The target is Prefoldin subunit 1 from Brettanomyces.

Target sequence: MNNQLQSQKSDLQNANVVLSDLTIRNQLIDVSLKELQNSTNEVVWESCGKAFMKVGSKQYTTKLESEKKDNSNLINDVNKKKNYLETSINNTVDNMNKVLDRIEQAHQASA

Starting binder: SEEALKEAVEEVILEIFEEVDDLADELKRSRDGDERLEIKFKLQNAEASMEVIQENYGDQFDLSDYVDEFEEKVREAYRLLN

Co-folded model of the target and the binder:
Amino acid sequence: MNNQLQSQKSDLQNANVVLSDLTIRNQLIDVSLKELQNSTNEVVWESCGKAFMKVGSKQYTTKLESEKKDNSNLINDVNKKKNYLETSINNTVDNMNKVLDRIEQAHQASA
Amino acid sequence: SEEALKEAVEEVILEIFEEVDDLADELKRSRDGDERLEIKFKLQNAEASMEVIQENYGDQFDLSDYVDEFEEKVREAYRLLN
């Protein structure tokens, strides 16, 4: 397999994994924000690994909103990288096809 | 005819060799970073071109001498790039 094409496809696969992870994380944040919006509690429990920590509801809401904003910015950046990678892969494939076409043209000219 | 196909493959390989030699010569003359970056991309395209030739025709024809010569030419070009 072409090493450049393989590397580009691997980077694209990694980008898709990162996008899926960030999207799921934001979906979970949205669920939590909806629960906080519907709750009258001023204190909630935040997951800290396998334990929970008592935090203010307003403080936790601000933390989740900031995290969602950061994730959304990363999603945007990764999408830009994904678009660049897709264009680069297409250019690599086009060049490879041009080489094979050039060989076929030379072969037909010799016939 | 298989002979005509081999000659066509060899013709294109020699065109790639000429391109790499030309790129190496451009590297000897160029100190501009943007020009050197464009030359690097063209070297990478030449490497991809040789790989696809080997993948498609390497089982049918023994291209090992061409691959060895290509690798030597590319190694010299990357040495000039750095």

All structures and outcomes here are computed, and none has been tested by experiment.

Q: In the starting binder, E15 on helix 1 forms a salt bridge with target R102, and E51 on helix 2 hydrogen-bonds to target N2 and N3. Does E15W/E51S favour or disfavour complex formation?

A: Disfavoured, the prediction says. The variant cannot be placed reliably on the target. Tryptophan lacks the charge to pair with arginine, and serine may be too short for E51's bonds, so either swap could be responsible.

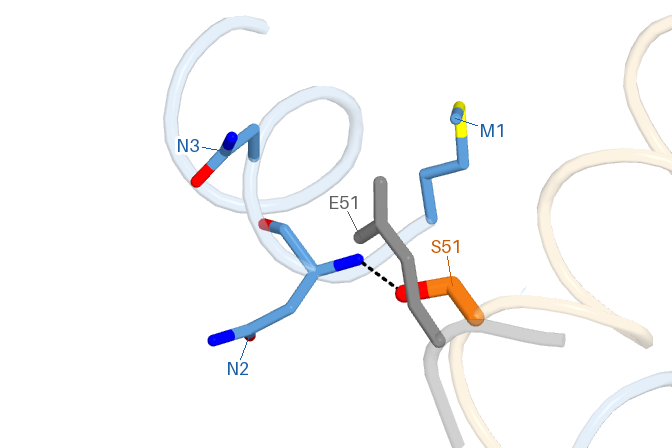
E51S beside target M1, N2 and N3, with the old side chain gray, the new one orange and the target's residues blue. Throughout, dashed lines are the polar contacts of just the one model drawn; the description keeps to bonds found in a majority of the models.

Q: Binder E11 on helix 1 also pairs with target R102, while N45 on helix 2 grazes target N95. Should E11R/N45F go into affinity maturation?

A: No; it is predicted to undermine binding, and no dependable arrangement emerges. Arginine may repel R102, or phenylalanine may suit the polar surface around N95 poorly.

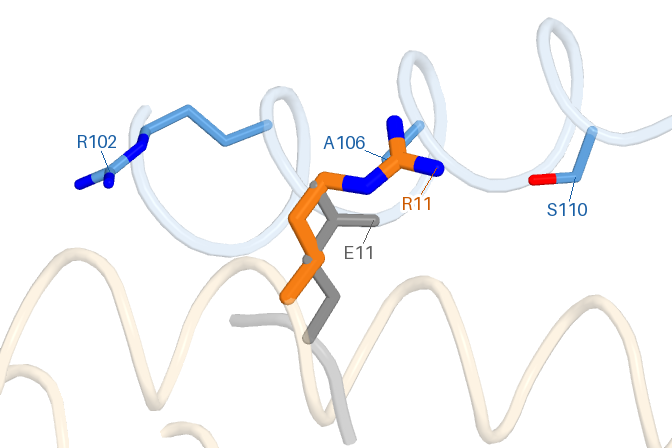
E11R with target R102, A106 and S110.

Q: Binder L5, early in helix 1, rests against target H107, and E11 pairs with target R102. Does L5T/E11L hurt or help binding?

A: It hurts badly in the model, leaving the binder's position uncertain. Threonine offers the histidine ring less nonpolar surface, and leucine cannot form a salt bridge; their effects cannot be separated.

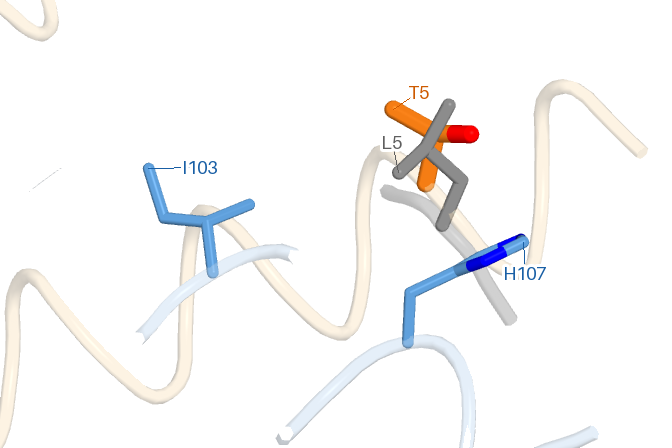
L5T with target I103 and H107.

Q: Binder L5 meets target H107, and the backbone of A48 on helix 2 hydrogen-bonds to target N2. Does L5I/A48L bind more tightly or more loosely than the incumbent, still the starting design?

A: Far more loosely, by prediction, with no trustworthy complex. Isoleucine branches closer to the backbone and may fit H107 poorly, while leucine at 48 may crowd a close approach.

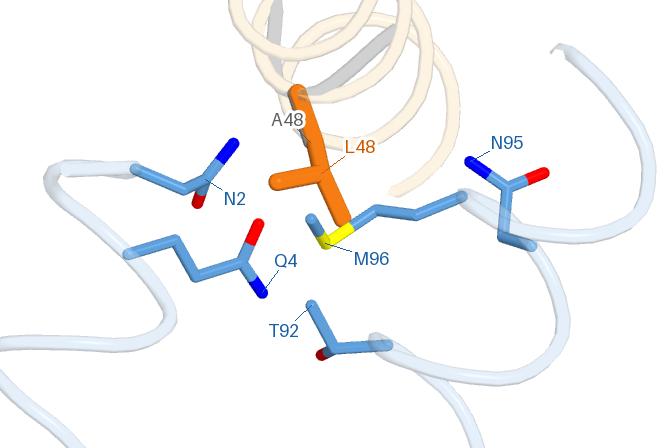
A48L, overlaid on the earlier design's pose, with target N2, Q4, T92, N95 and M96.

Q: Binder V12 on helix 1 lies against target R102 and I103, and E51 bonds to target N2 and N3. Is complex formation favoured or disfavoured by V12L/E51S?

A: Strongly disfavoured in the prediction, which settles on no clear placement. Leucine may be too large here. E51S has now appeared with different partners in two setbacks, which casts suspicion on it without isolating it.

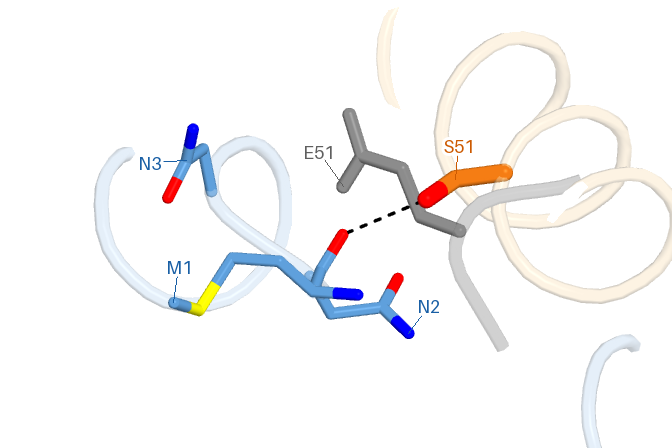
E51S with target M1, N2 and N3.

Q: Binder A8 on helix 1 touches target A106 and H107, and E51 holds target N2 and N3. Should A8M/E51P advance to maturation?

A: No; it seems to weaken predicted binding, and the docking is unresolved. Methionine may overfill the space between helices, while proline removes E51's side-chain bonds and may distort helix 2.

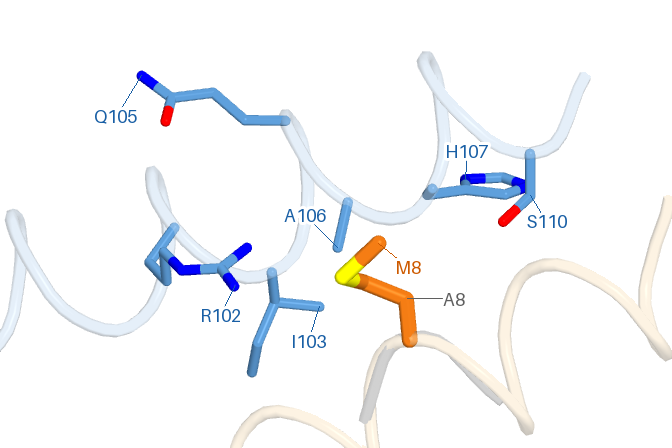
A8M, overlaid on the earlier design's pose, with target R102, I103, Q105, A106, H107 and S110.

Q: On helix 1, binder L5 contacts target H107 and V9 contacts target I103. Say whether L5A/V9L hurts or helps binding.

A: It hurts predicted binding greatly, and no credible complex forms. Shrinking one side chain while enlarging its neighbour probably spoils the fit. Every replacement of L5 has accompanied a large decline, though never as the only swap.

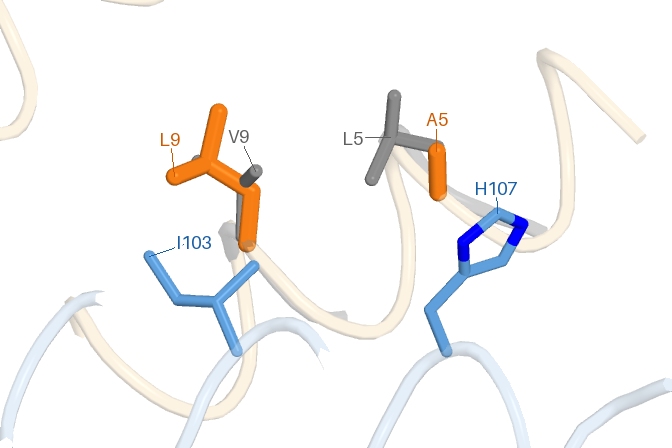
L5A/V9L, overlaid on the earlier design's pose, with target I103 and H107.

Q: Binder E15 pairs with target R102, and N45 brushes target N95. Does E15S/N45D bind more tightly or more loosely than the incumbent?

A: More loosely, as modelled. S15 hydrogen-bonds to R102, but binder E11 loses its salt bridge there too, and D45 still only skims N95. Trading charge pairing for a neutral bond may explain the decline.

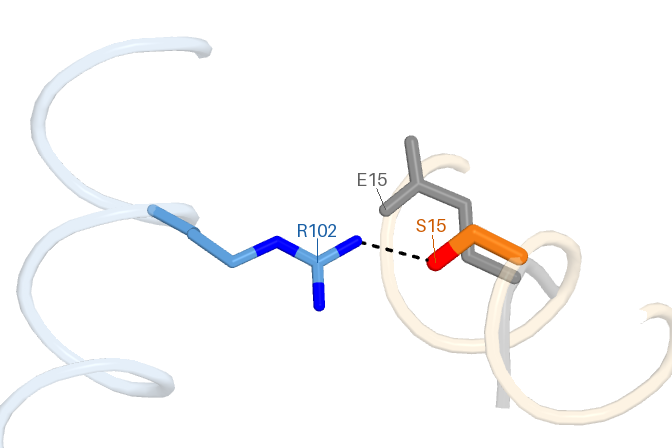
E15S with target R102.

Q: On helix 2, binder E51 bonds to target N2 and N3, and I53 nestles against target V99 and I103. Does E51I/I53L favour or disfavour the complex?

A: Heavily disfavoured by the computation, with the binding geometry left in doubt. Isoleucine's side chain cannot hydrogen-bond, consistent with a need for glutamate at 51, though leucine's different shape at 53 may contribute.

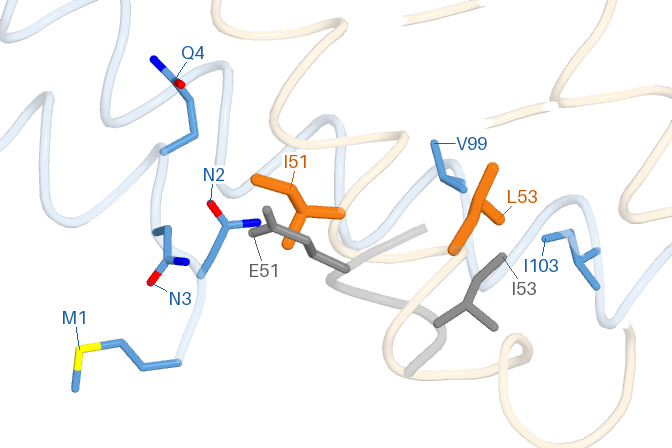
E51I/I53L with target M1, N2, N3, Q4, V99 and I103.

Q: Binder V9 touches target I103, and E11 pairs with target R102. Should V9A/E11D go into the maturation round?

A: Optional; predicted binding is about unchanged, and the incumbent stays. A9 still reaches I103, but D11 makes no lasting contact. Binder A8 shifts from target H107 to I103, and F41 gains target L85 and S88. The E11 salt bridge looks dispensable, at least with these compensations.

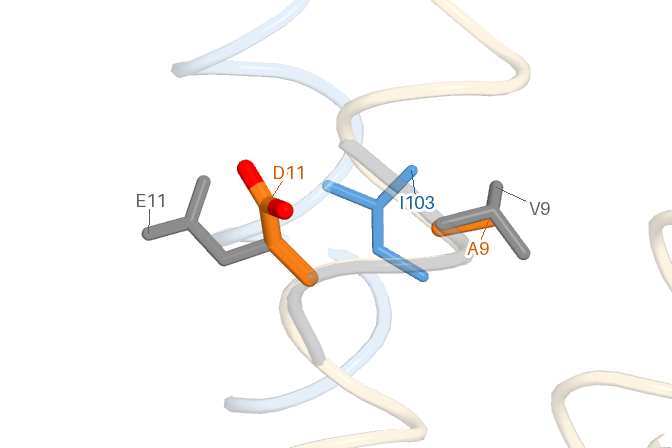
V9A/E11D with target I103, the old binder overlaid on the new pose.

Q: On helix 2, binder N45 grazes target N95 and S49 hydrogen-bonds to it. Does N45Q/S49I hurt or help binding?

A: It helps, by prediction, and becomes the incumbent. The longer Q45 lies against target T92 and N95 and hydrogen-bonds to N95, while I49 covers target N95, M96 and V99. Burying nonpolar surface while keeping a bond to N95 probably pays, though neither swap is tested alone. Binder F41 gains target L85 and S88, A8 moves from target A106 and H107 to I103, and I53 leaves I103.

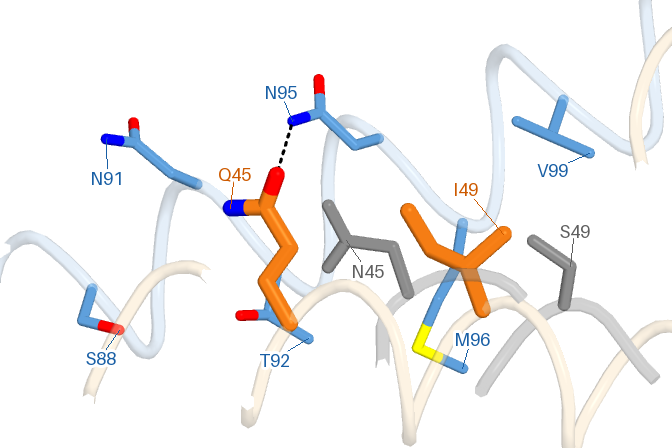
N45Q/S49I with target S88, N91, T92, N95, M96 and V99.

Q: Binder V9 on helix 1 and Y57 on helix 2 both contact target I103. Does V9L/Y57I bind more tightly or more loosely than the incumbent?

A: Much more loosely, in the model. L9 loses its hold, I57 only brushes target I103 and H107, and binder A8 and E11 lose I103 and R102, respectively. The nonpolar cluster around I103 seems to come apart, perhaps because leucine is too bulky and isoleucine lacks tyrosine's reach.

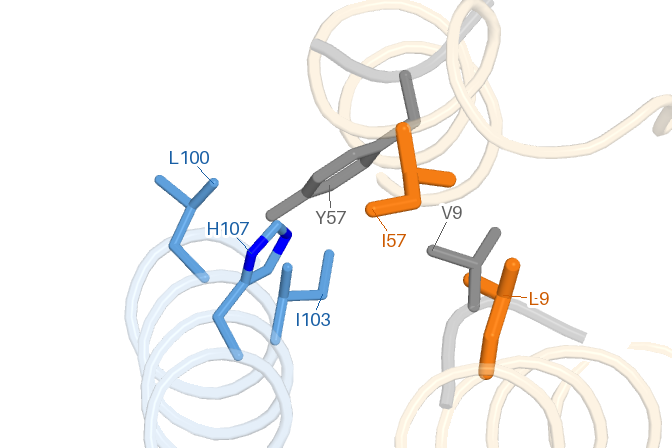
V9L/Y57I with target L100, I103 and H107.

Q: Binder A4 on helix 1 skims target S110, and Y78 on helix 3 has no regular target partner. Is complex formation favoured or disfavoured by A4V/Y78A?

A: Neither; the prediction is about the same, so the incumbent stands. V4 sits more fully against S110 and A78 stays out of contact. Extra contact at this edge apparently adds little.

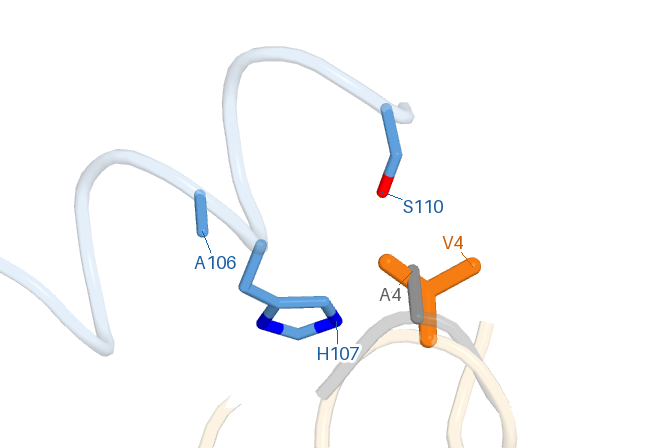
A4V with target A106, H107 and S110.

Q: On helix 2, binder E38 has no lasting target contact, while Q45 touches target T92 and hydrogen-bonds to target N95. Should E38K/Q45E go into maturation?

A: Yes; it seems to boost predicted binding, and both swaps join the incumbent. K38 lies against target Y84, and E45 keeps glutamine's contacts. Lysine's long stem suits an aromatic ring, but either charge change could also matter.

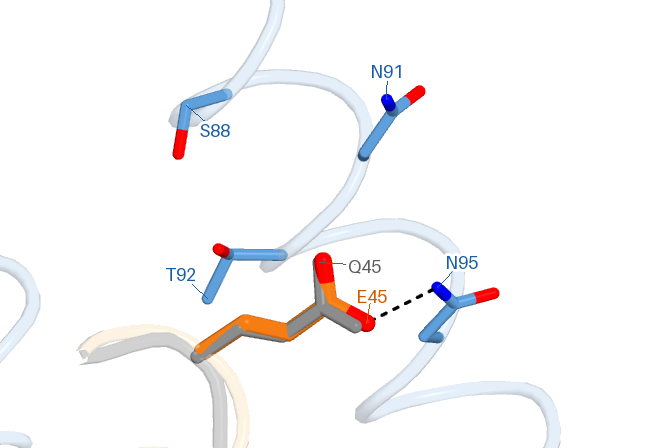
Q45E with target S88, N91, T92 and N95.

Q: Binder S1, in the loop before helix 1, makes a backbone hydrogen bond to target S110, and K38 leans on target Y84. Say whether S1Y/K38M hurts or helps binding.

A: It hurts, the model suggests. Y1 trades the S110 bond for contact with target H107 and A111. M38 keeps Y84, but binder L37 loses it and A48 loses target Q4. These losses may outweigh a new bond from binder E51 to target N2.

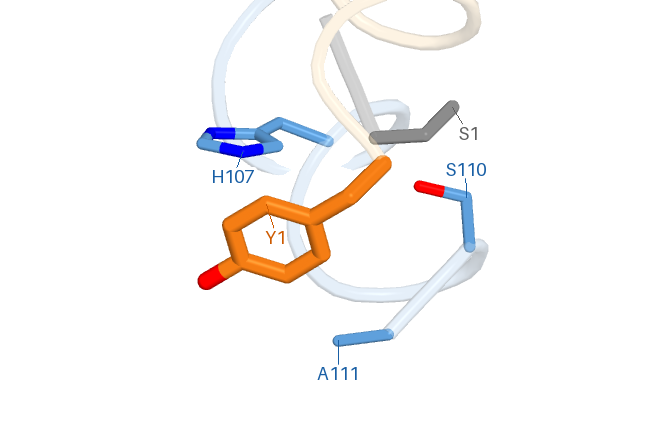
S1Y with target H107, S110 and A111.

Q: Binder A8 contacts target I103, while E45 touches target T92 and hydrogen-bonds to target N95. Does A8E/E45I bind more tightly or more loosely than the incumbent?

A: More loosely, by prediction. E8 gains target A106 and a salt bridge with R102, and I45 touches target N91, T92 and N95, but without the hydrogen bond. Binder V12 loses target V99, and Q44 loses target Q4 and Q8. Position 45 probably needs both length and polarity, and position 8 may prefer a small residue.

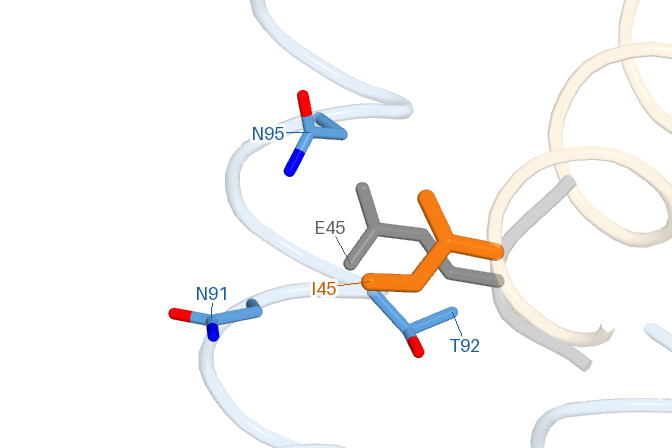
E45I with target N91, T92 and N95.

Q: Binder S1 bonds through its backbone to target S110, and E15 pairs with target R102. Does S1T/E15W favour or disfavour the complex?

A: Disfavoured, as computed. T1 merely grazes target H107 and A111, and W15 finds no stable partner. Binder V12, A48 and E51 also lose contact surface with target R102, Q4 and N3, respectively. Losing the salt bridge is a plausible cause, since every E15 replacement accompanies a decline.

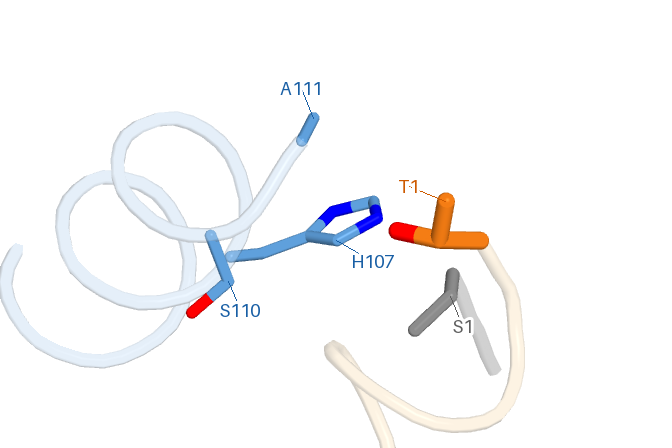
S1T with target H107, S110 and A111.

Q: On helix 2, binder A46 makes no consistent target contact, and E47 touches target Q4. Should A46P/E47Q go into maturation?

A: Yes; it is predicted to strengthen binding and becomes the incumbent. P46 stays clear of the target, and Q47 keeps Q4. Binder D34 gains target K80, while F41 gains target K81 and trades surface contact with S88 for a backbone hydrogen bond. Binder E11 and V12 lose target R102. Local contacts do not explain the gain; proline may reshape helix 2.

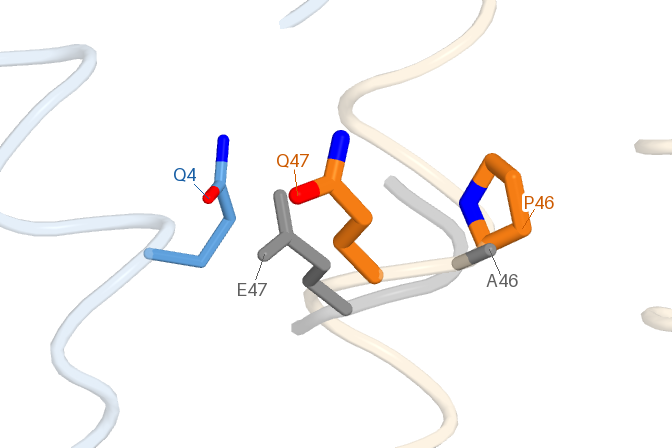
A46P/E47Q with target Q4.

The best design overall carries E38K/N45E/A46P/E47Q/S49I and is predicted to bind far better than the starting binder.

Final binder: SEEALKEAVEEVILEIFEEVDDLADELKRSRDGDERLKIKFKLQEPQAIMEVIQENYGDQFDLSDYVDEFEEKVREAYRLLN

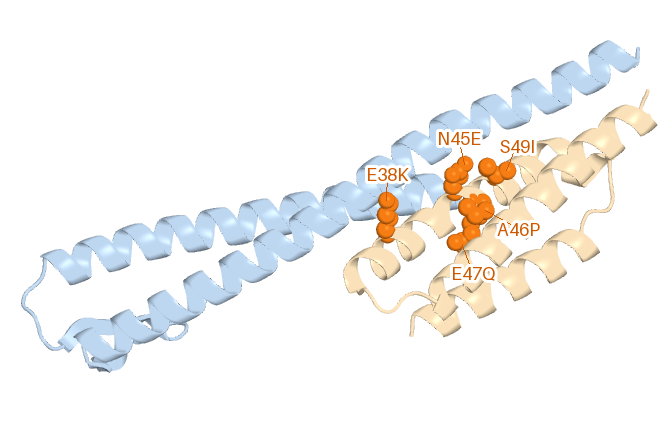
The whole final complex, with the target pale blue, the binder pale orange and side chains that differ from the start as orange spheres.

The predictions favour a nonpolar core against target M96, V99, L100, I103 and H107, supplied by binder I49, V52, Y57 and L5, with compact residues at 8, 9 and 12. Beside it they favour a long polar side chain at 45 for target N95, glutamate at 15 for target R102, and glutamate at 51 for target N2, N3 and Q4. Binder L37, K38 and F41 extend the interface over target Y84, while D34 pairs with target K80. The E11 salt bridge appears expendable.

They argue against replacing S1, L5, E15 or E51, enlarging positions 8, 9, 12 or 48, or putting a nonpolar residue at 45. Because every trial pairs two swaps, these preferences remain inferences.